# Designing a nanobody against an Oceanospirillaceae nucleotidyl transferase domain protein

The target is a polymerase nucleotidyl transferase domain-containing protein from Oceanospirillaceae, or possibly one domain of it: MTEDRLMLTLIEHNRSRIIDACQQFQVQRLSLFGSAATDQFNEQASDIDLLVEFNAQLKPTEYSACYFGLLSHLEVLLDRDIDLLTRSSLKNPYLKASIESTQQVLFDAA

The starting binder is a nanobody: QVQLQESGGGLVQAGGSLRLSCAASGNISRSPILGWYRQAPGKEREFVAAISKHGVTKYADSVKGRFTISRDNAKNTVYLQMNSLKPEDTAVYYCASWRGEYWGQGTQVTVSS

Predicted starting complex, target first:
Amino acid sequence: MTEDRLMLTLIEHNRSRIIDACQQFQVQRLSLFGSAATDQFNEQASDIDLLVEFNAQLKPTEYSACYFGLLSHLEVLLDRDIDLLTRSSLKNPYLKASIESTQQVLFDAA
Amino acid sequence: QVQLQESGGGLVQAGGSLRLSCAASGNISRSPILGWYRQAPGKEREFVAAISKHGVTKYADSVKGRFTISRDNAKNTVYLQMNSLKPEDTAVYYCASWRGEYWGQGTQVTVSS
């Protein structure tokens, strides 16, 4: 699908700026998942689906500031809607397994 | 098209409570964050609270502990529970998408002393 390749190209073109945003907003790990992370894109309009983990030591107010700051920054950077999923919100084991099998790690603060 | 309609505003005495609702029509999956803003007479519009479709919340310091934002994705509705209201909470309250593409018409909240 041509749109899948445009999405991956957009991510790679902006890789260094995405990494900078992750550092700015205390991201521990950021992954791309869903159809944008695979060649199984089935819909014409697509959000970019990202899974984020933040520094575990963040206070609740810092966590919210980092979450919304990262989301706002990436939406401007990539000029697309971002579906920013947190690891703590992964309650459905079927969804969790699907994400883990399709994800591509974009940033890891290892 | 996405449209946002607020309801639940009104007149309440200080210390009282109100619950605002924001019903979204259309496909809101492309607007993953909805929020509340308010504008008092003669003041700039200010942020009140926001919630992502995954339940992450953010509050202005002036309302933290008194206001609670919640979201029912199945009903495409966002709520603002406002407790311990003060006269300085008097404003027109707007529901909006995070990117600012869509705004409701506003609902008046008036808190009398």

Numbering runs sequentially along each chain, with no antibody scheme. The target site combines a helical face (Y63, S64, Y67, F68, L71, S72, E75), a charged loop (D79, R80, D81) and a strand (I82 to T86). Initially, the binder's CDR1 meets the helix, CDR2 spans helix and strand, and CDR3 reaches from helix to loop.

All structures and outcomes here come from computer prediction, with nothing measured in a lab. Each design changes binder residues in the parent, the best design so far, and is compared with it.

1. Does R99G compromise recognition of the target? Yes, predicted recognition suffers, and the parent stays. In CDR3, R99 lies against the target's E75 and forms a salt bridge with D81. With glycine, the binder has no reliable placement, perhaps because this parent depends on that charge pairing.

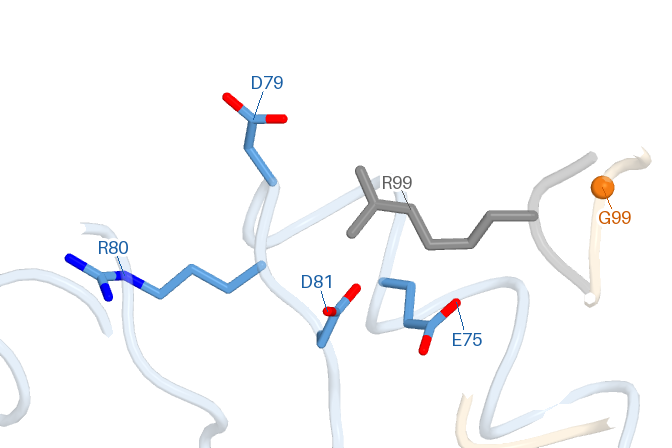
R99G near target E75, D79, R80 and D81, with the old side chain gray, the new one orange and target residues blue. Throughout, dashed lines are the polar contacts of just the one model drawn; some don't hold up in repeat predictions, and the text doesn't count them.

2. If S31L+I33A goes into CDR1, what happens to binding? Predicted binding increases, making this the new parent. S31 only grazed the target's D81, and leucine finds no lasting partner. A33 keeps isoleucine's contact with F68 but gives up L71, which the binder's P32 now meets, while its S52 gains F68. A smaller residue 33 may let its neighbors settle closer, though neither change is tested alone.

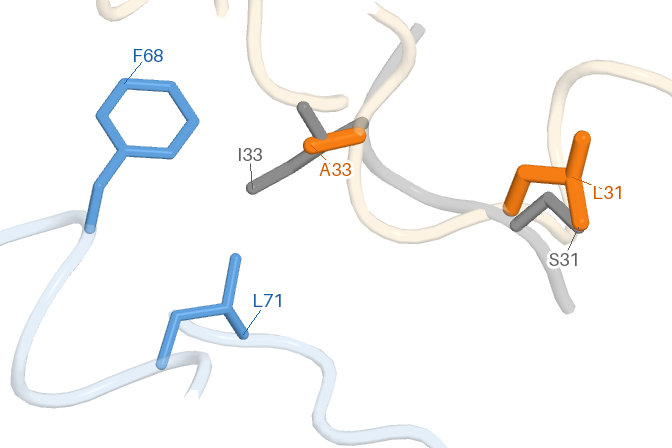
I33A and S31L with target F68 and L71.

3. What does P32K+T57I+R99G do to binding? Nothing notable; predicted binding holds steady and the parent stays. K32 leaves the target's L71 and E75 for I82, D83 and a salt bridge with D47. In CDR2, I57 loses threonine's backbone hydrogen bond to S64, and G99 loses E75. The binder's R30 now pairs with D81, so new salt bridges may offset the losses, including the arginine at 99.

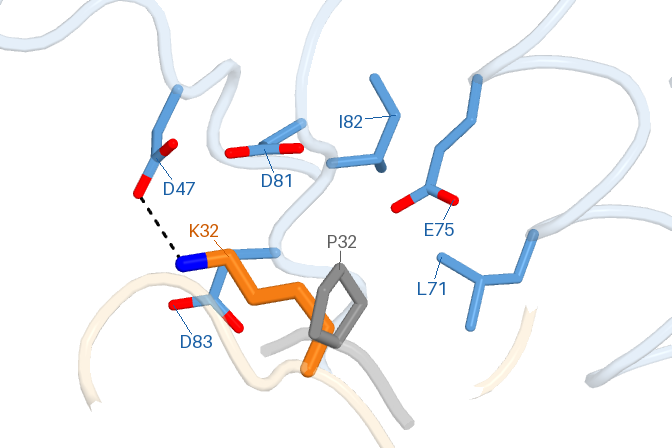
P32K with target D47, L71, E75, D81, I82 and D83.

4. Does P32T compromise recognition? No, predicted recognition is essentially unaffected, and the parent is kept. Threonine hydrogen-bonds to the target's E75 and rests against D81 and I82, while the binder's R30 gains a salt bridge to D81. However, position 32 lets go of L71 and A33 loses F68. Polar gains appear to balance hydrophobic losses.

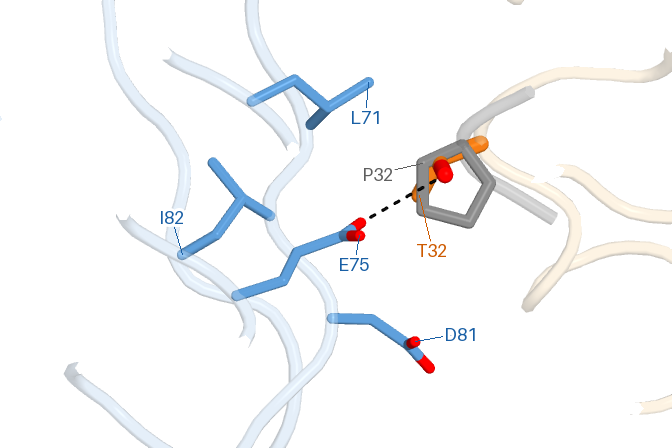
P32T with target L71, E75, D81 and I82.

5. With I51E+S52L+W98D, what happens to binding? Predicted binding falls sharply, with no dependable pose, so the changes are dropped. In the parent, CDR2's I51 brushes the target's F68, and S52 sits against Y67 and F68, hydrogen-bonding to Y67. CDR3's W98 covers F68 and hydrogen-bonds to S72. Acids beside an aromatic patch and extra bulk at 52 are both plausible causes.

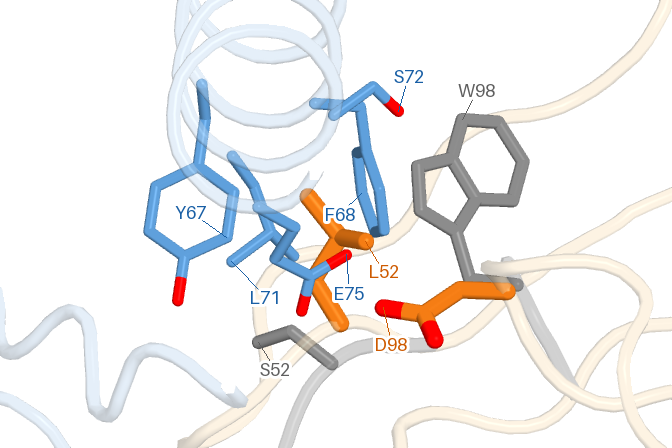
W98D and S52L overlaid on the parent's pose, with target Y67, F68, L71, S72 and E75.

6. What does S52F+V56I+W98V do to binding? It greatly weakens predicted binding, leaving the pose uncertain and the parent in place. CDR2's V56 normally nestles among the target's Y63, Y67 and F68. All the replacements are hydrophobic, so shape may be the trouble: phenylalanine could crowd position 52, and valine lacks tryptophan's reach and hydrogen bond donor.

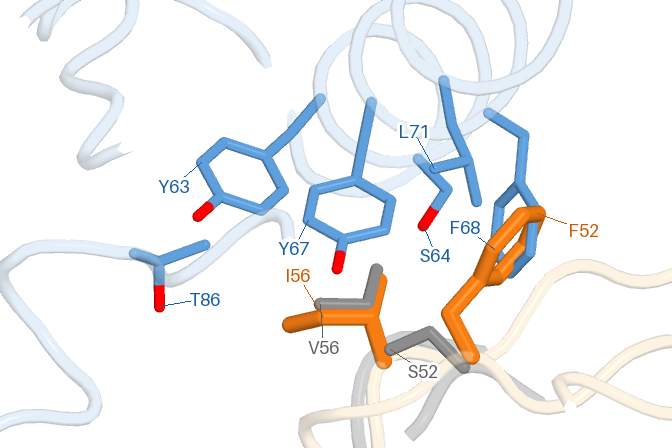
V56I and S52F overlaid on the parent's pose, with target Y63, Y67 and F68.

7. Does R30Q compromise recognition? No, modelled recognition stays about level, and the parent remains. CDR1's R30 only skims the target's Q44, A45, D47 and D81. Glutamine makes no persistent contact, and the binder's A33 slips off F68. The arginine's charge seems to contribute little here.

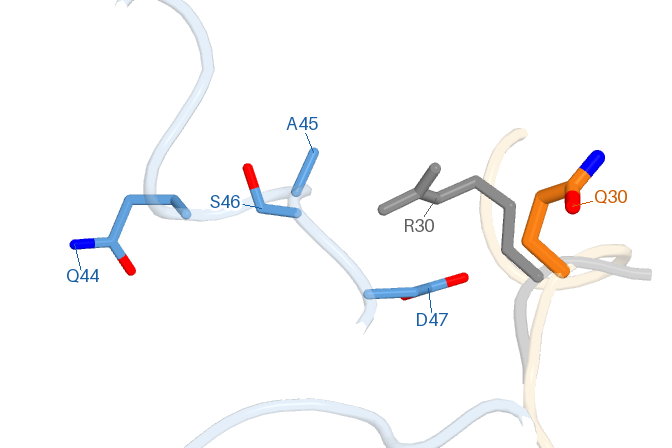
R30Q with target Q44, A45, S46 and D47.

8. If CDR2 takes K53G+H54D+K58L, what happens to binding? Predicted binding decreases, and the changes are discarded. Glycine removes K53's salt bridge to the target's D83. D54 abandons histidine's partners, D83 and L85, to hydrogen-bond with T86 and S89, while L58 keeps F68 but loses S64. The binder's R30 picks up D83, yet P32, A33 and S52 all lose helix contacts. The new bonds apparently cannot repay those losses.

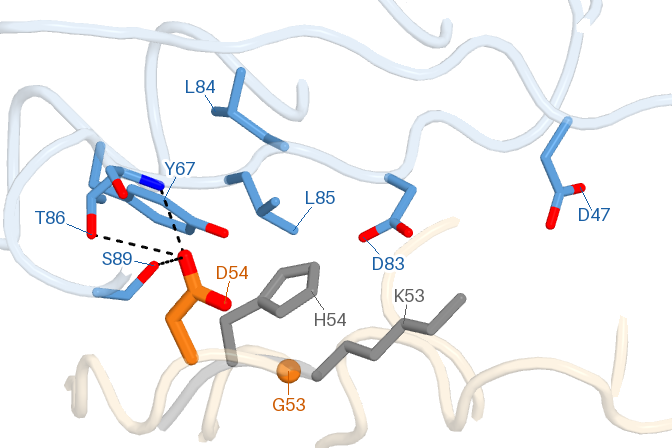
H54D and K53G with target D83, L85, T86 and S89.

9. What does R99I do to binding? It weakens predicted binding severely, so the parent stands. R99 rests on the target's E75, whereas the isoleucine variant has no trustworthy pose. A branched hydrophobic side chain probably suits this acidic area poorly. Lost charge may not be the whole story, since glycine was tolerated alongside other changes in design 3.

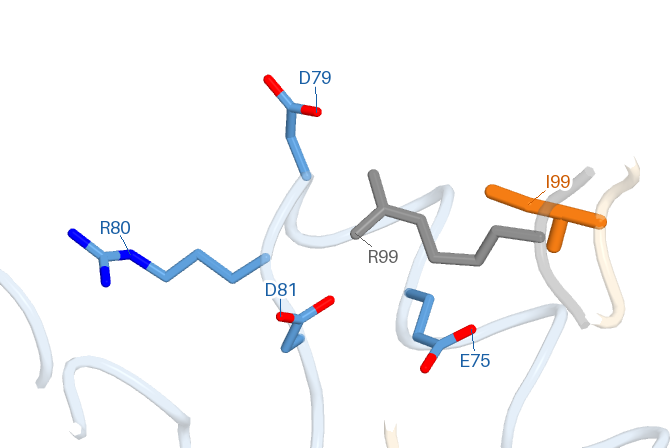
R99I overlaid on the parent's pose, with target E75, D79, R80 and D81.

10. Does S52R compromise recognition? Yes, predicted recognition drops steeply, and serine stays. No convincing pose emerges. Serine tucks against the target's Y67 and F68, where a long, charged side chain probably has no room. That fits the leucine and phenylalanine designs, and this time position 52 is tested alone.

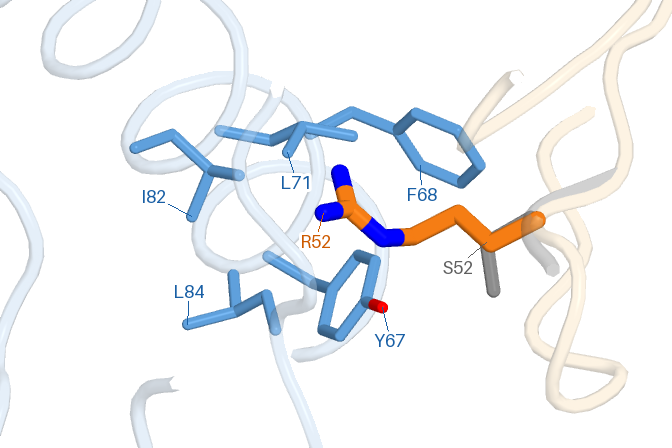
S52R overlaid on the parent's pose, with target Y67, F68 and L71.

11. With R30G+A50S, what happens to binding? Predicted binding decreases greatly, the pose becomes unreliable, and the parent is kept. R30 is peripheral, but A50, at the start of CDR2, touches the target's F68. A hydroxyl may be unwelcome against that ring, or glycine may loosen CDR1. This pair cannot separate the two ideas.

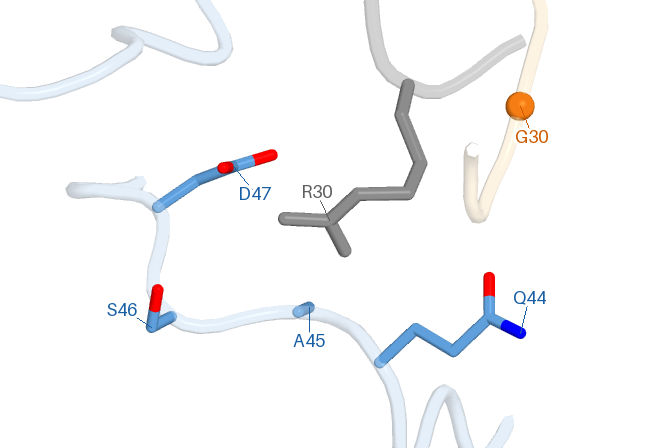
R30G overlaid on the parent's pose, with target Q44, A45, S46 and D47.

12. What does R30S+K53G+V56I do to binding? It weakens predicted binding drastically, with no settled pose, and nothing carries forward. V56I adds bulk at the target's aromatic patch. The other changes remove both K53's salt bridge to D83 and the arginine that stood in for it in design 8, which may leave that acid without a positive partner.

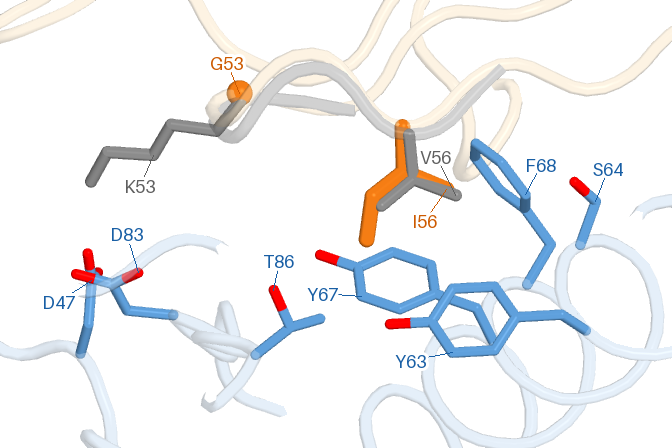
V56I and K53G overlaid on the parent's pose, with target Y63, Y67, F68 and D83.

13. Does R30H+S52G+R99N compromise recognition? Yes, heavily in the prediction, and the parent stays. The binder finds no clear position. Glycine removes the side chain that met the target's Y67 and F68, asparagine is shorter than the arginine that reached E75, and both arginines give up their charge beside an acidic surface. Any of these could contribute.

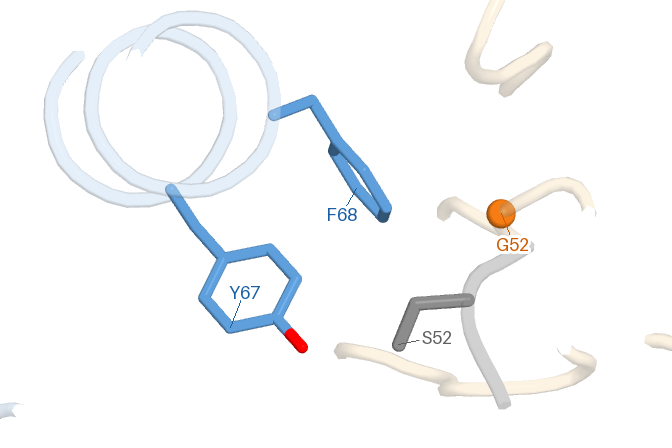
S52G with target Y67 and F68.

14. If A50D is introduced, what happens to binding? Predicted binding plunges, and alanine is retained. Its methyl group sits on the target's F68, while the aspartate variant lacks a credible pose. Burying a charge against a hydrophobic ring is costly. Together with design 11, this suggests that position 50 should stay small and nonpolar.

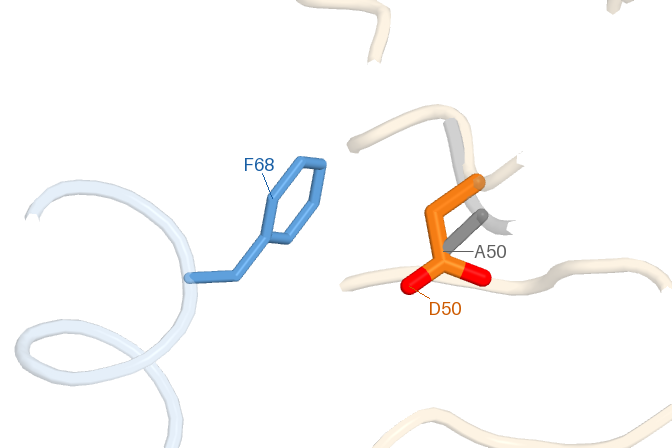
A50D with target F68.

15. What does S29N+R30S+S52A do to binding? It strengthens predicted binding, and this becomes the parent. CDR1's residue 29 has no stable contact before or after, and S30 just grazes the target's D81. A52 keeps Y67 and F68 without serine's hydrogen bond, while the binder's R99 gains R80 and A33 loses F68. A methyl group may suit the aromatic rings better than a hydroxyl, though the credit cannot be assigned to one change.

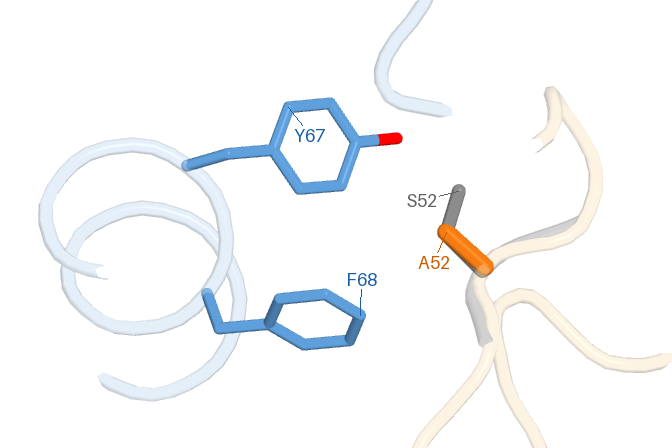
S52A with target Y67 and F68.

16. Does P32S compromise recognition? No, predicted recognition improves greatly, giving a new parent. Proline rested against the target's L71 and D81. Serine keeps L71 and hydrogen-bonds to E75 and D81, also engaging D81 through its backbone. Unlike proline, it offers both a hydroxyl and a backbone NH, which likely suit these acids. Threonine lost L71 in design 4, so serine's smaller size may matter, although that parent was different.

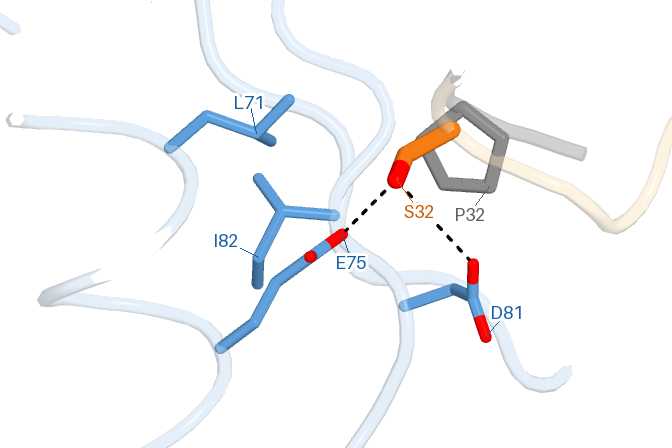
P32S with target L71, E75, D81 and I82.

17. With N29S+K53G+H54T, what happens to binding? Predicted binding falls a long way, with no firm pose, and the parent stays. N29 has no regular target partner, but K53 forms a salt bridge with D83, and H54 hydrogen-bonds to D83 and leans on L85. Losing this hold on the target's strand is the likeliest explanation.

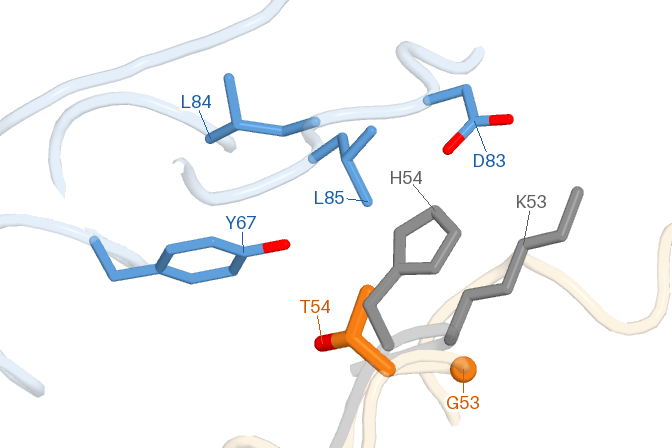
H54T and K53G overlaid on the parent's pose, with target Y67, D83, L84 and L85.

18. What does V56I do to binding? Nothing notable; modelled binding holds steady, so valine stays. Isoleucine meets the same target residues, Y63, Y67 and F68, while the binder's H54 sits less closely against D83. The extra carbon seems tolerated, suggesting that the accompanying changes caused the losses in designs 6 and 12.

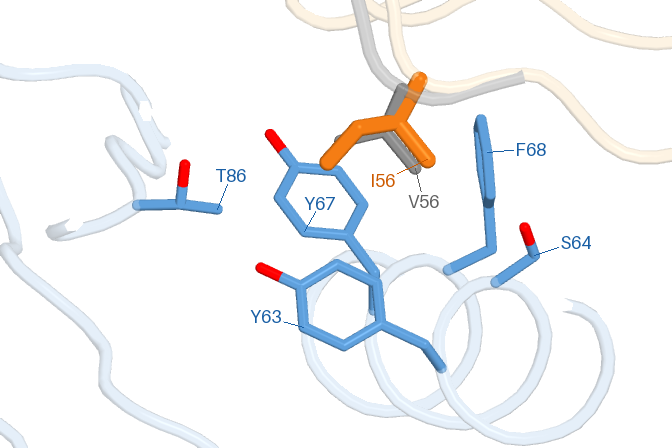
V56I with target Y63, S64, Y67, F68 and T86.

19. Does H54N compromise recognition? Yes, predicted recognition is poorer, and histidine is kept. Asparagine hydrogen-bonds to the target's Y67 and touches S89, but gives up D83 and L85. Histidine's ring probably works better because it can bond to the acid while lying against the leucine.

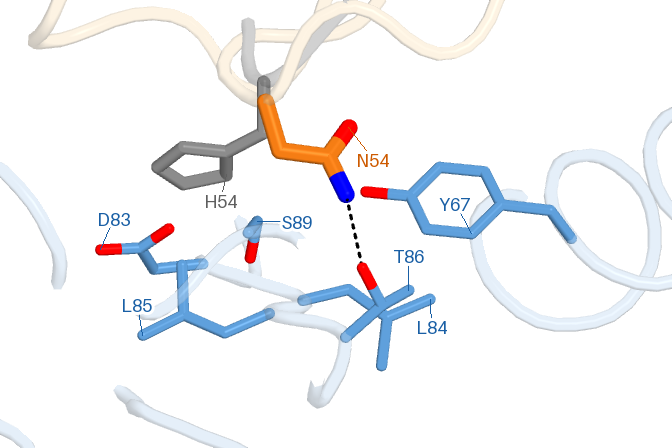
H54N with target Y67, D83, L85 and S89.

The best design overall is design 16, which carries S29N+R30S+S31L+P32S+I33A+S52A and has a confidently modelled interface, with far better predicted binding than the start: QVQLQESGGGLVQAGGSLRLSCAASGNINSLSALGWYRQAPGKEREFVAAIAKHGVTKYADSVKGRFTISRDNAKNTVYLQMNSLKPEDTAVYYCASWRGEYWGQGTQVTVSS

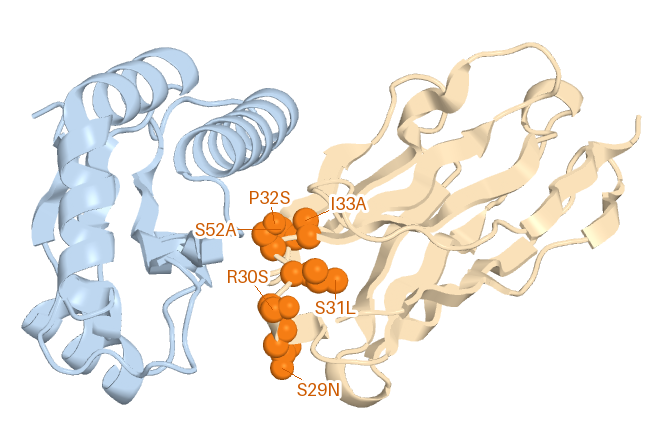
The whole final complex, with the target pale blue, the binder pale orange and side chains that differ from the start as orange spheres.

So what does this target want? Against its aromatic patch of Y63, Y67 and F68, the predictions favor a close hydrophobic fit: alanine at binder positions 50 and 52, and valine or isoleucine at 56. The binder's W98 covers F68 and L71 and hydrogen-bonds to S72, with K58 also on F68 and the T57 backbone bonding to S64, though none of those three is tested alone.

At the target's acids, the predictions favor hydrogen bond donors and positive charge. The binder's S32 engages E75 and D81, K53 and H54 hold D83, and R99 forms salt bridges with D79 and D81. Positions 29 to 31 make little direct contact. The binder's E101 lies near the like-charged D81, a possible repulsion that remains untested.

The predictions argue against bulk at 52, an acid at 50, a branched hydrophobic residue at 99, and giving up the K53 and H54 hold on D83.